# Designing a two-helix minibinder against GrpE

The site on gammaproteobacterial GrpE posed a problem of mixed chemistry. Its helices presented a long hydrophobic strip of leucine, phenylalanine and methionine, bordered by charged side chains, with strands alongside. A binder had to cover the strip while accommodating the charges at its edges.

Target sequence: MTGQPDRPQADNQDRPAADEPLPEDAGAESTPSADNGELGVLQAQADENWDKYLRAMAELDNVRKRSQRDVENARKYALEPFARELLNVRDSLEMGLATSAGAEPEPLRQGFEATLKQLATTMEQFGIEVLDPHGEPFDPQQHEAMAMQPSPDVEPGTVLTVYQKGYSLNGRLLRPARVVVSAAVDAD

Starting binder, 63 residues: MKSEIERIAEELAEEVEELFEIIEEIYESNGSDNPEEIIEAAEKLSEIAELISELIEIVEKKS

Predicted starting complex, target first:
């Protein structure tokens, strides 16, 4: 049984039925070379396909690793401006507190108000929205009702208590506000 | 009066430090998908805003 040379493959699903008789003197003893050649060709195709598979898997892994790195870098880059703005808020707080003992009340109040506005602006730039809907109508898109409680003093469907604040980031709900909602009072 | 401002200032310092620790964890995780850390940061921001509002009220009461 003699192996046959490898054969390059591209669109090679068709059998080359038209090819060569390989007669040999050595063929009398060395074989039906055509039969051995076909086995050798199939083995070469299998090896070539395995190599292509391994290369494809390596390329997929490289793309995956690069994509993960690109996502990680984009997230880190977004955090630096946010942290820088928070440092500015901290510096403003430290300034106001350091001068509080000698400051007139109105300039001191204005300083703290400016700092609070700066913090609120920073939260908006980060895309954070706090969901604290006490006294607002229940919104099933943003709130999760943990319980309903009859309350004659408020319209049914009003948030009575916020157990846990909700949060959204860039319009995406991360966690709903968990609330108690008013129910209709039946016996009145 | 200074004691109230100092108490709030100390609490603010602690909350700000904890916020930066959370931000550093988010940064070191290389942006792994972990919304709990983002929620923690948002909670700290809300607490800081409440403490600043208390400072404003204290100053208003003295004016």
């Amino acid at each position: 049984m003699t192996g046959q040379p490898d054969r390059p493959q591209a669109d090679n699903q068709d059998r080359p039925a038209a090819d060569e008789p390989l007669p040999e003197d050595a063929g009398a003893e060395s074989t039906p070379s055509a039969d051995n050649g076909e086995l050798g060709v199939l083995q070469a195709q299998a090896d070539e396909n395995w190599d292509k598979y391994l290369r494809a898997m390596a390329e997929l892994d490289n793309v995956r690793k690069r994509s993960q790195r690109d996502v990680e870098n984009a997230r880190k880059y977004a955090l630096e401006p946010f942290a820088r703005e928070l440092l500015n808020v901290r510096d403003s707080l430290e300034m106001g507190l350091a001068t509080s003992a000698g400051a007139e009340p109105e300039p001191l109040r204005q300083g703290f108000e400016a700092t609070l506005k700066q913090l609120a602006t920073t939260m908006e730039q980060f895309g954070i929205e706090v969901l604290d809907p006490h006294g607002e109508p229940f919104d099933p898109q943003q709130h999760e009702a943990m319980a309903m409680q009859p309350s004659p003093d408020v319209e049914p469907g009003t948030v009575l208590t916020v157990y846990q604040k909700g949060y959204s980031l860039n319009g995406r709900l991360l966690r709903p506000a968990r609330v108690v909602v008013s129910a209709a009072v039946d016996a009145d | 009066m200074k004691s109230e401002i100092e108490r709030i200032a100390e609490e603010l310092a602690e909350e700000v430090e904890e916020l930066f620790e959370i931000i550093e964890e988010i940064y070191e995780s290389n942006g792994s998908d972990n919304p709990e850390e983002i929620i923690e940061a948002a909670e700290k921001l809300s607490e800081i805003a409440e403490l600043i509002s208390e400072l404003i009220e204290i100053v208003e009461k003295k004016s």

All structures were computed rather than measured, as was every judgment of whether a change raised, lowered or preserved binding. Each design was built on, and compared with, the best so far, called the reference. Substitutions always refer to the binder.

## Design 1: E43R + E60R

E43R + E60R made the binder's predicted binding worse. On helix 2, E43 had rested against target Y167 and formed a salt bridge with R175, while E60 had touched target R109 near E113. The variant could not be placed reliably on the target. Both charge reversals may have set arginine against arginine, although neither was tested alone.

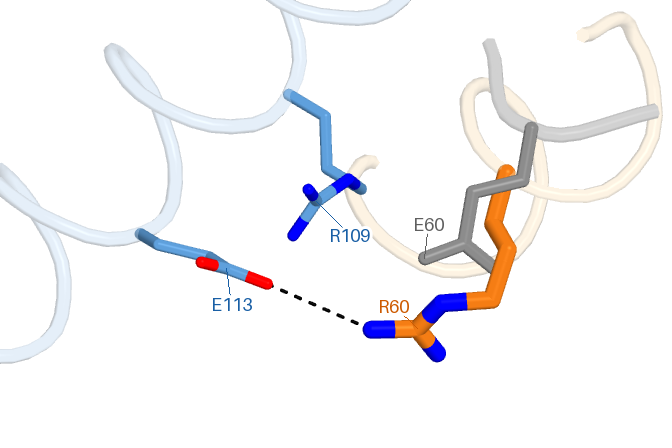
E60R with target R109 and E113; in all close-ups the old side chain is gray, the new one orange and the target's residues blue. In every panel, a dashed line is a polar contact in that particular model; the text follows the consensus of the predictions, so the two can differ.

## Design 2: K2W + E60S

With K2W + E60S, the binder was predicted to bind less readily. K2, in the N-terminal loop, had touched target A101. No dependable complex emerged, so it remained unclear whether the bulky tryptophan or the loss of negative charge beside target R109 was responsible.

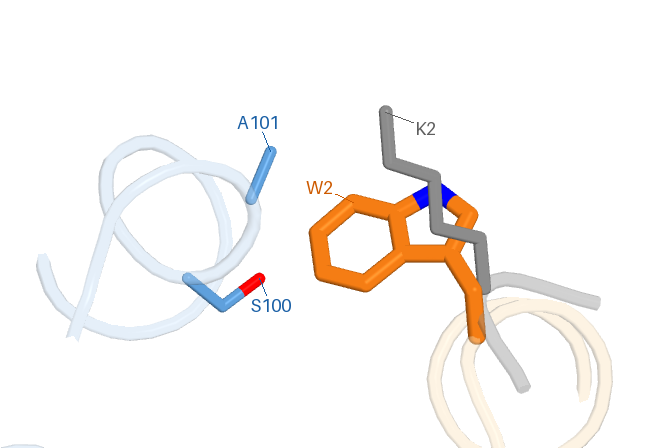
K2W with target S100 and A101.

## Design 3: I39L + S46D

Once I39L + S46D was made, the modelled interaction was strengthened. Both positions lay on helix 2, facing the target's strands. L39 kept the isoleucine's contacts with target L174 and R175 and added Y167. S46 had only grazed the surface, whereas D46 packed against target V130 and Y167 and formed a salt bridge with K165.

Binder S63 lost touch with target P105, but the new charge pair and broader packing plausibly outweighed that. Both substitutions were carried forward, with their shares of the gain unresolved.

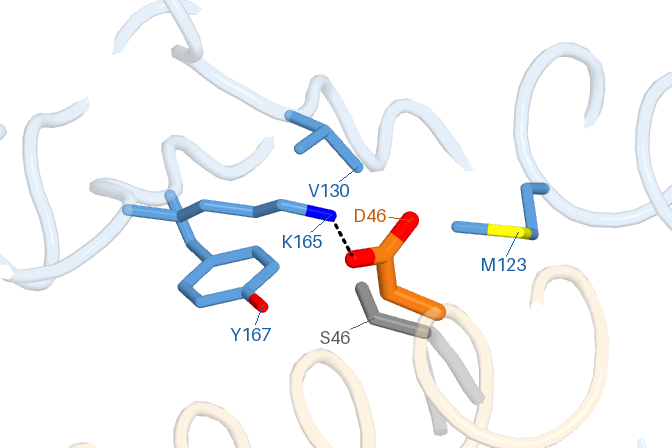
S46D with target M123, V130, K165 and Y167.

## Design 4: F20N + I26W

The F20N + I26W variant was expected to bind more loosely. On helix 1, F20 had covered target L86, L87 and R90. N20 hydrogen-bonded to R90 but left both leucines, while W26 touched target L79 just as I26 had. A hydrogen bond may have been poor compensation for uncovering hydrophobic surface, though the tryptophan could also have contributed.

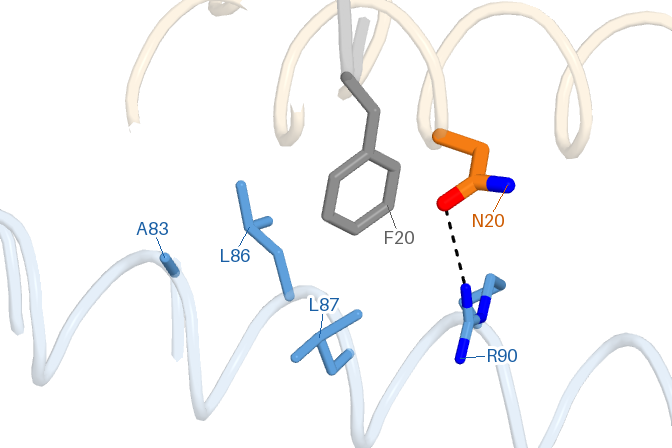
F20N with target A83, L86, L87 and R90.

## Design 5: L55Y

The binder with L55Y fell far short of the reference in predicted binding. L55, on helix 2, had lain against target F112, and the variant had no credible placement. Tyrosine is longer than leucine and ends in a hydroxyl, so it probably suited this hydrophobic patch poorly in size, polarity or both.

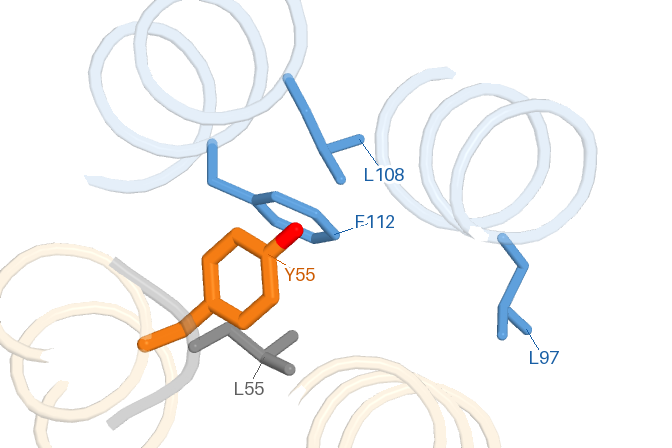
L55Y with target L97, L108 and F112.

## Design 6: A13I + A49K

A13I + A49K was predicted to leave the binder better able to bind. A13, on helix 1, had made no consistent contact, but I13 reached target L93, E94 and L97. On helix 2, A49 had merely brushed target L116 and L119, whereas K49 packed against L116, presumably through its hydrocarbon stem.

Elsewhere, binder S63 regained target P105, and binder E17 formed a salt bridge with target R90 while coming close to the like-charged E94. The longer side chains appeared to fill space that the alanines had left open, and this pair joined the reference.

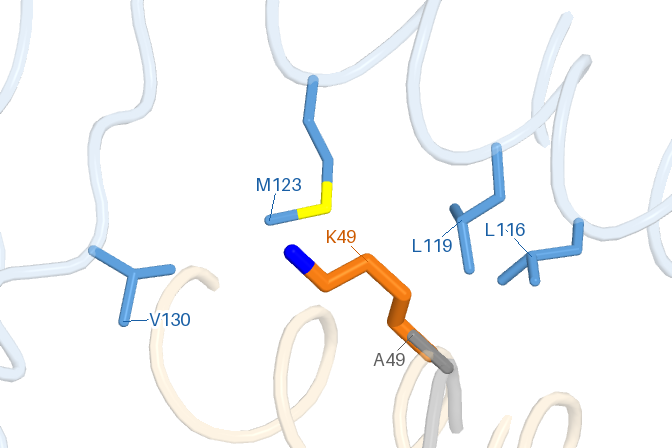
A49K with target L116, L119, M123 and V130.

## Design 7: E6Y + E43D

E6Y + E43D made computed binding far worse, and no trustworthy complex was obtained. E6, on helix 1, had touched target L97. Aspartate preserved the charge at 43 but may have been too short to reach target R175. Glutamate had now been replaced there in two unsuccessful designs, each time alongside another substitution, so its importance was only suggested.

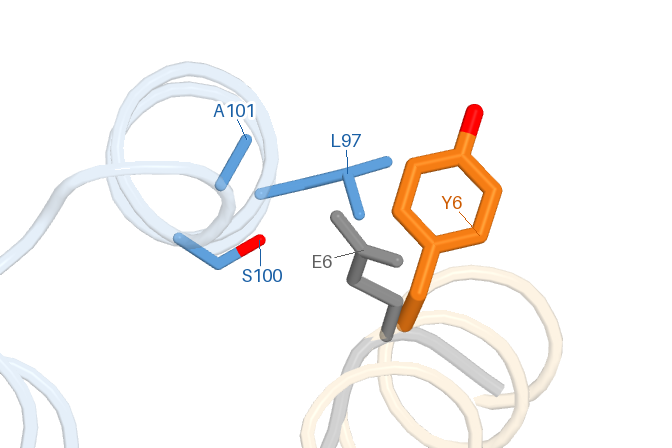
E6Y with target L97, S100 and A101.

## Design 8: F20I + L45Y

Carrying F20I + L45Y, the binder was expected to bind far less readily. I20 retained target L86 and L87 but lost A83. On helix 2, L45 had packed against target F82 and M123; Y45 kept M123 but exchanged F82 for L119. The salt bridge from binder E17 to target R90 disappeared, as did the contact of binder I52 with target L93. These wider losses suggested disturbed packing, which either substitution might have caused.

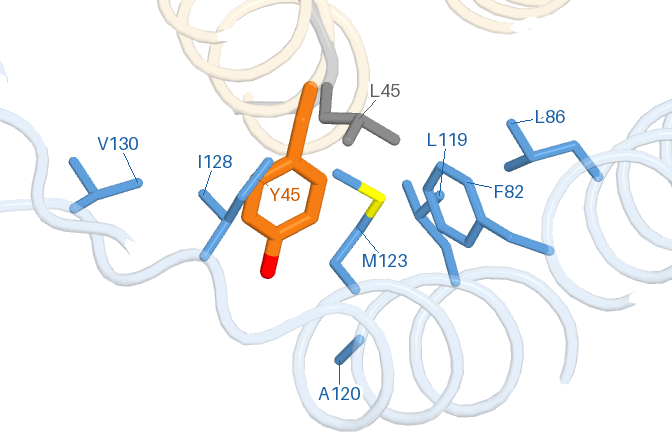
L45Y with target F82, L86, L119, A120, M123, I128 and V130.

## Design 9: L45I

Once L45I was made, the predicted interaction was severely undermined, leaving no reliable pose to inspect. Isoleucine matches leucine in size but branches nearer the backbone and favors helices less. Together with the tyrosine variant, this suggested that the space beside target F82 and M123 required leucine's particular shape.

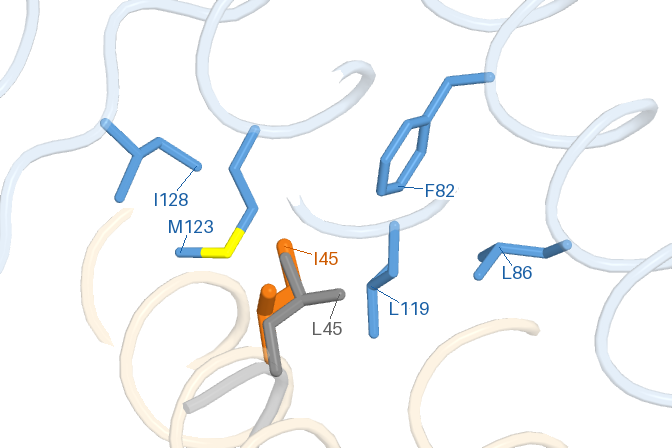
L45I with target F82, L86, L119, M123 and I128.

## Design 10: I23T

With I23T in place, the binder was modelled as binding more loosely. This helix 1 position touched target F82 both before and after, so the contacts alone did not explain the loss. Threonine's smaller size and polar hydroxyl probably made it a poorer partner for the aromatic ring.

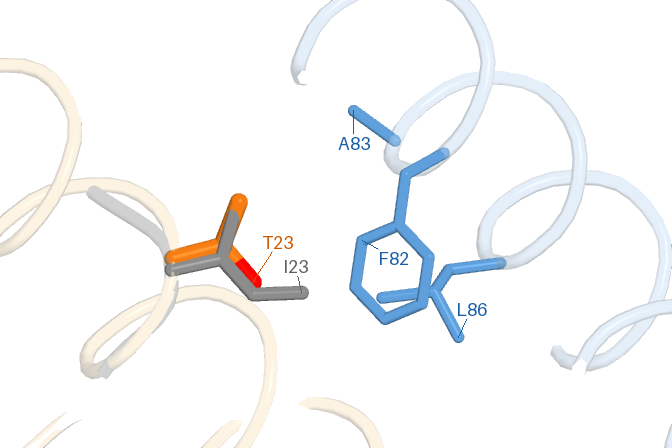
I23T with target F82, A83 and L86.

## Design 11: I5M + L12I

The binder with I5M + L12I underperformed the reference by a wide predicted margin. On helix 1, I5 had touched target L108 and F112, but M5 kept only L108. I12 still met target L93, although binder I52 no longer did, and binder K49 gained target L119 and M123. Both substitutions preserved hydrophobicity, so altered shape was the likelier problem.

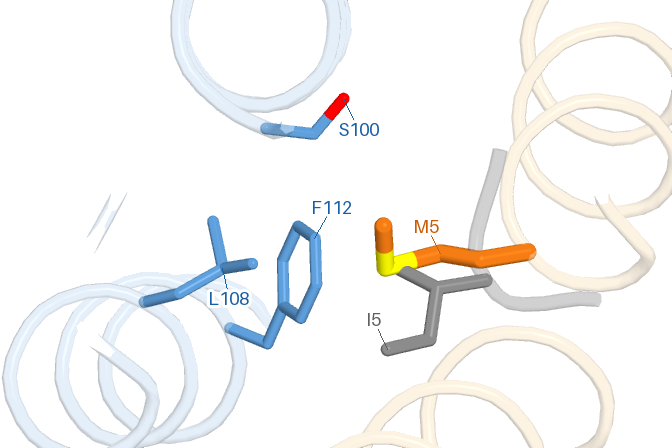
I5M with target S100, L108 and F112.

## Design 12: I48F

I48F was predicted to leave the binder much less able to bind. The new ring on helix 2 touched target L119, as isoleucine had. Binder K49 gained target M123, but binder I38 lost target L174 and binder I52 lost target L93. The extra bulk may have shifted the helix, loosening contacts on either side.

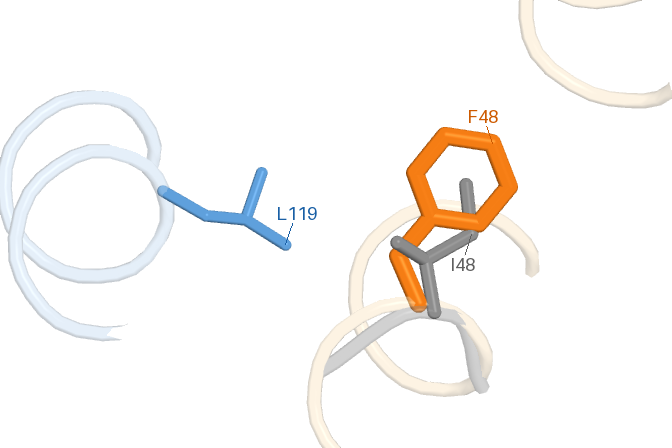
I48F with target L119.

## Design 13: E17D

E17D made predicted binding far better and became part of the reference. On helix 1, E17 had packed against target R90 and formed a salt bridge with it, but had also lain near target E94. D17, shorter by a methylene group, kept only the salt bridge.

Preserving attraction while easing repulsion was a plausible explanation. It may have been incomplete, since designs 11 and 12 had also lost the close approach to E94 and had fared poorly.

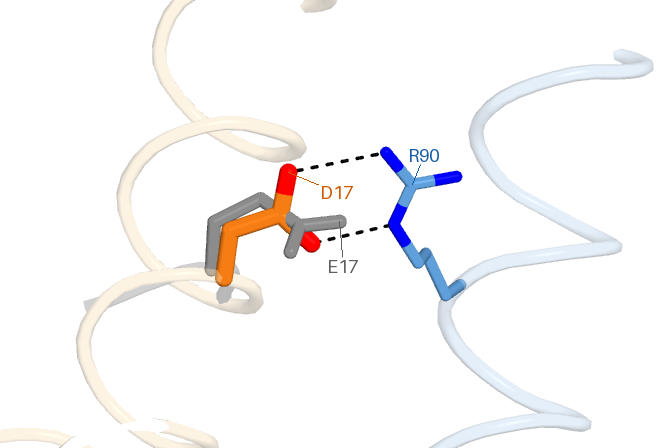
E17D with target R90.

## Design 14: I23L + S53R

Given I23L + S53R, the binder was expected to bind about as before, and the reference was kept. L23 maintained the contact with target F82, consistent with a preference for a sizeable nonpolar side chain there. On helix 2, R53 only skimmed target L116, as serine had, so its length and charge apparently went unused.

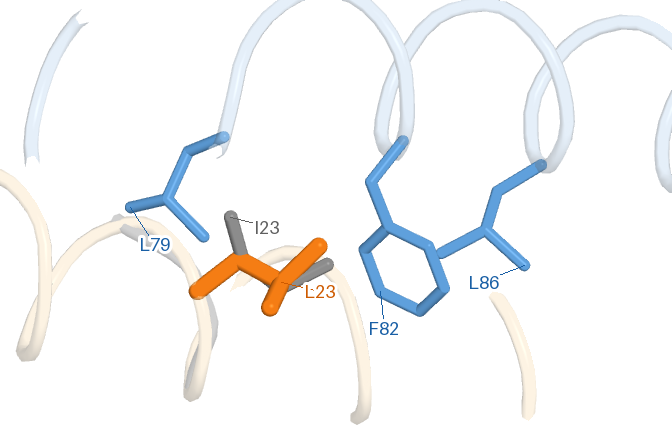
I23L with target L79, F82 and L86.

## Design 15: I38A + E60D

Once I38A + E60D was made, the computed interaction was essentially preserved. A38, on helix 2, still touched target L174. D60 formed a salt bridge with target R109 and no longer approached E113. That looked favorable, but the smaller side chain at 38 may have offset it, or both changes may have mattered little. Neither was retained.

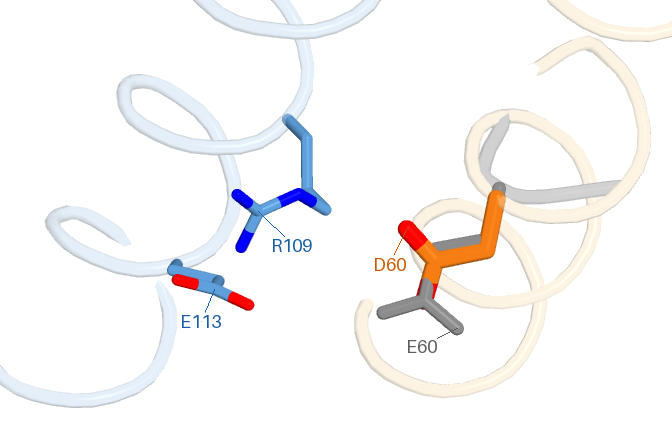
E60D with target R109 and E113.

## Design 16: I23L + N30D

The I23L + N30D variant was predicted to bind about as tightly as the reference and did not replace it. L23 again lay against target F82. In the loop between the helices, N30 had only fleeting contact with target E72, and D30 was similarly tenuous with E72 and R75. The added charge found no firm partner.

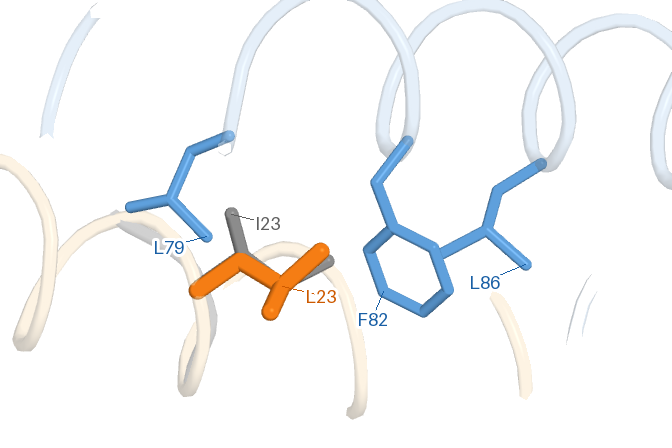
I23L with target L79, F82 and L86.

## Design 17: I13A + V59I

The binder with I13A + V59I underperformed the reference in the prediction. Returning to alanine removed the contacts of position 13 with target L93, E94 and L97, and binder E6 and E10 also lost L97. Near the end of helix 2, I59 added target L108 to valine's contacts with P105, R109 and F112, while binder I5 lost L108. Smaller gains elsewhere did not rescue the design. The result supported a role for I13, as in design 6, without isolating it.

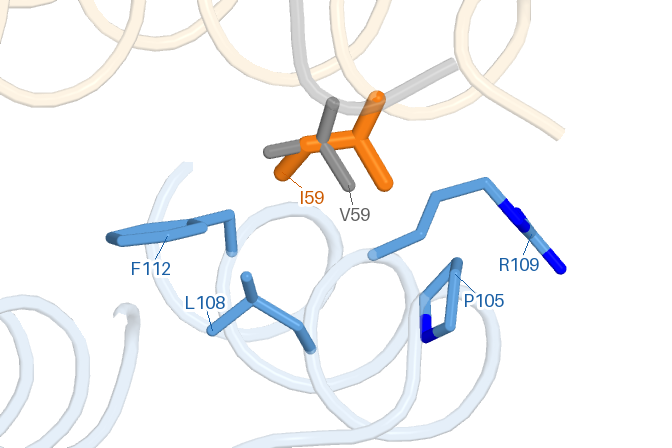
V59I with target P105, L108, R109 and F112.

## The resulting binder

Design 13 was the best overall, carrying A13I + E17D + I39L + S46D + A49K. Its interface was modelled with confidence, and its predicted binding was far better than that of the starting binder.

Final sequence: MKSEIERIAEELIEEVDELFEIIEEIYESNGSDNPEEILEAAEKLDEIKELISELIEIVEKKS

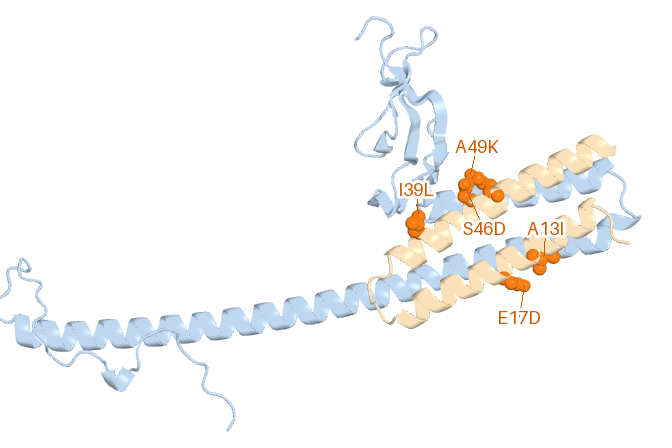
The whole final complex, with the target pale blue, the binder pale orange and the side chains that differ from the start as orange spheres.

## What this target wants from a binder

The predictions favored closely fitted nonpolar side chains along the hydrophobic strip. On helix 1, these were I13 against target L93 and L97, F20 over L86 and L87, and isoleucine or leucine at 23 against F82. On helix 2, single substitutions argued for keeping L45 against target F82 and M123, I48 against L119 and L55 against F112. L39 and K49 extended the packing, though each entered with a partner.

At the edges, the predictions favored acidic side chains of suitable reach beside the target's basic residues: most clearly D17 for R90, and more tentatively D46 for K165 and E43 for R175. Positions 30, 38 and 53 appeared more permissive.

The models disfavored aromatic replacements at 45, 48 and 55, polar residues at 20 and 23, and designs that removed the negative charge at 43 or 60. They also warned against treating hydrophobic residues as interchangeable, since even leucine to isoleucine at 45 carried a large predicted cost.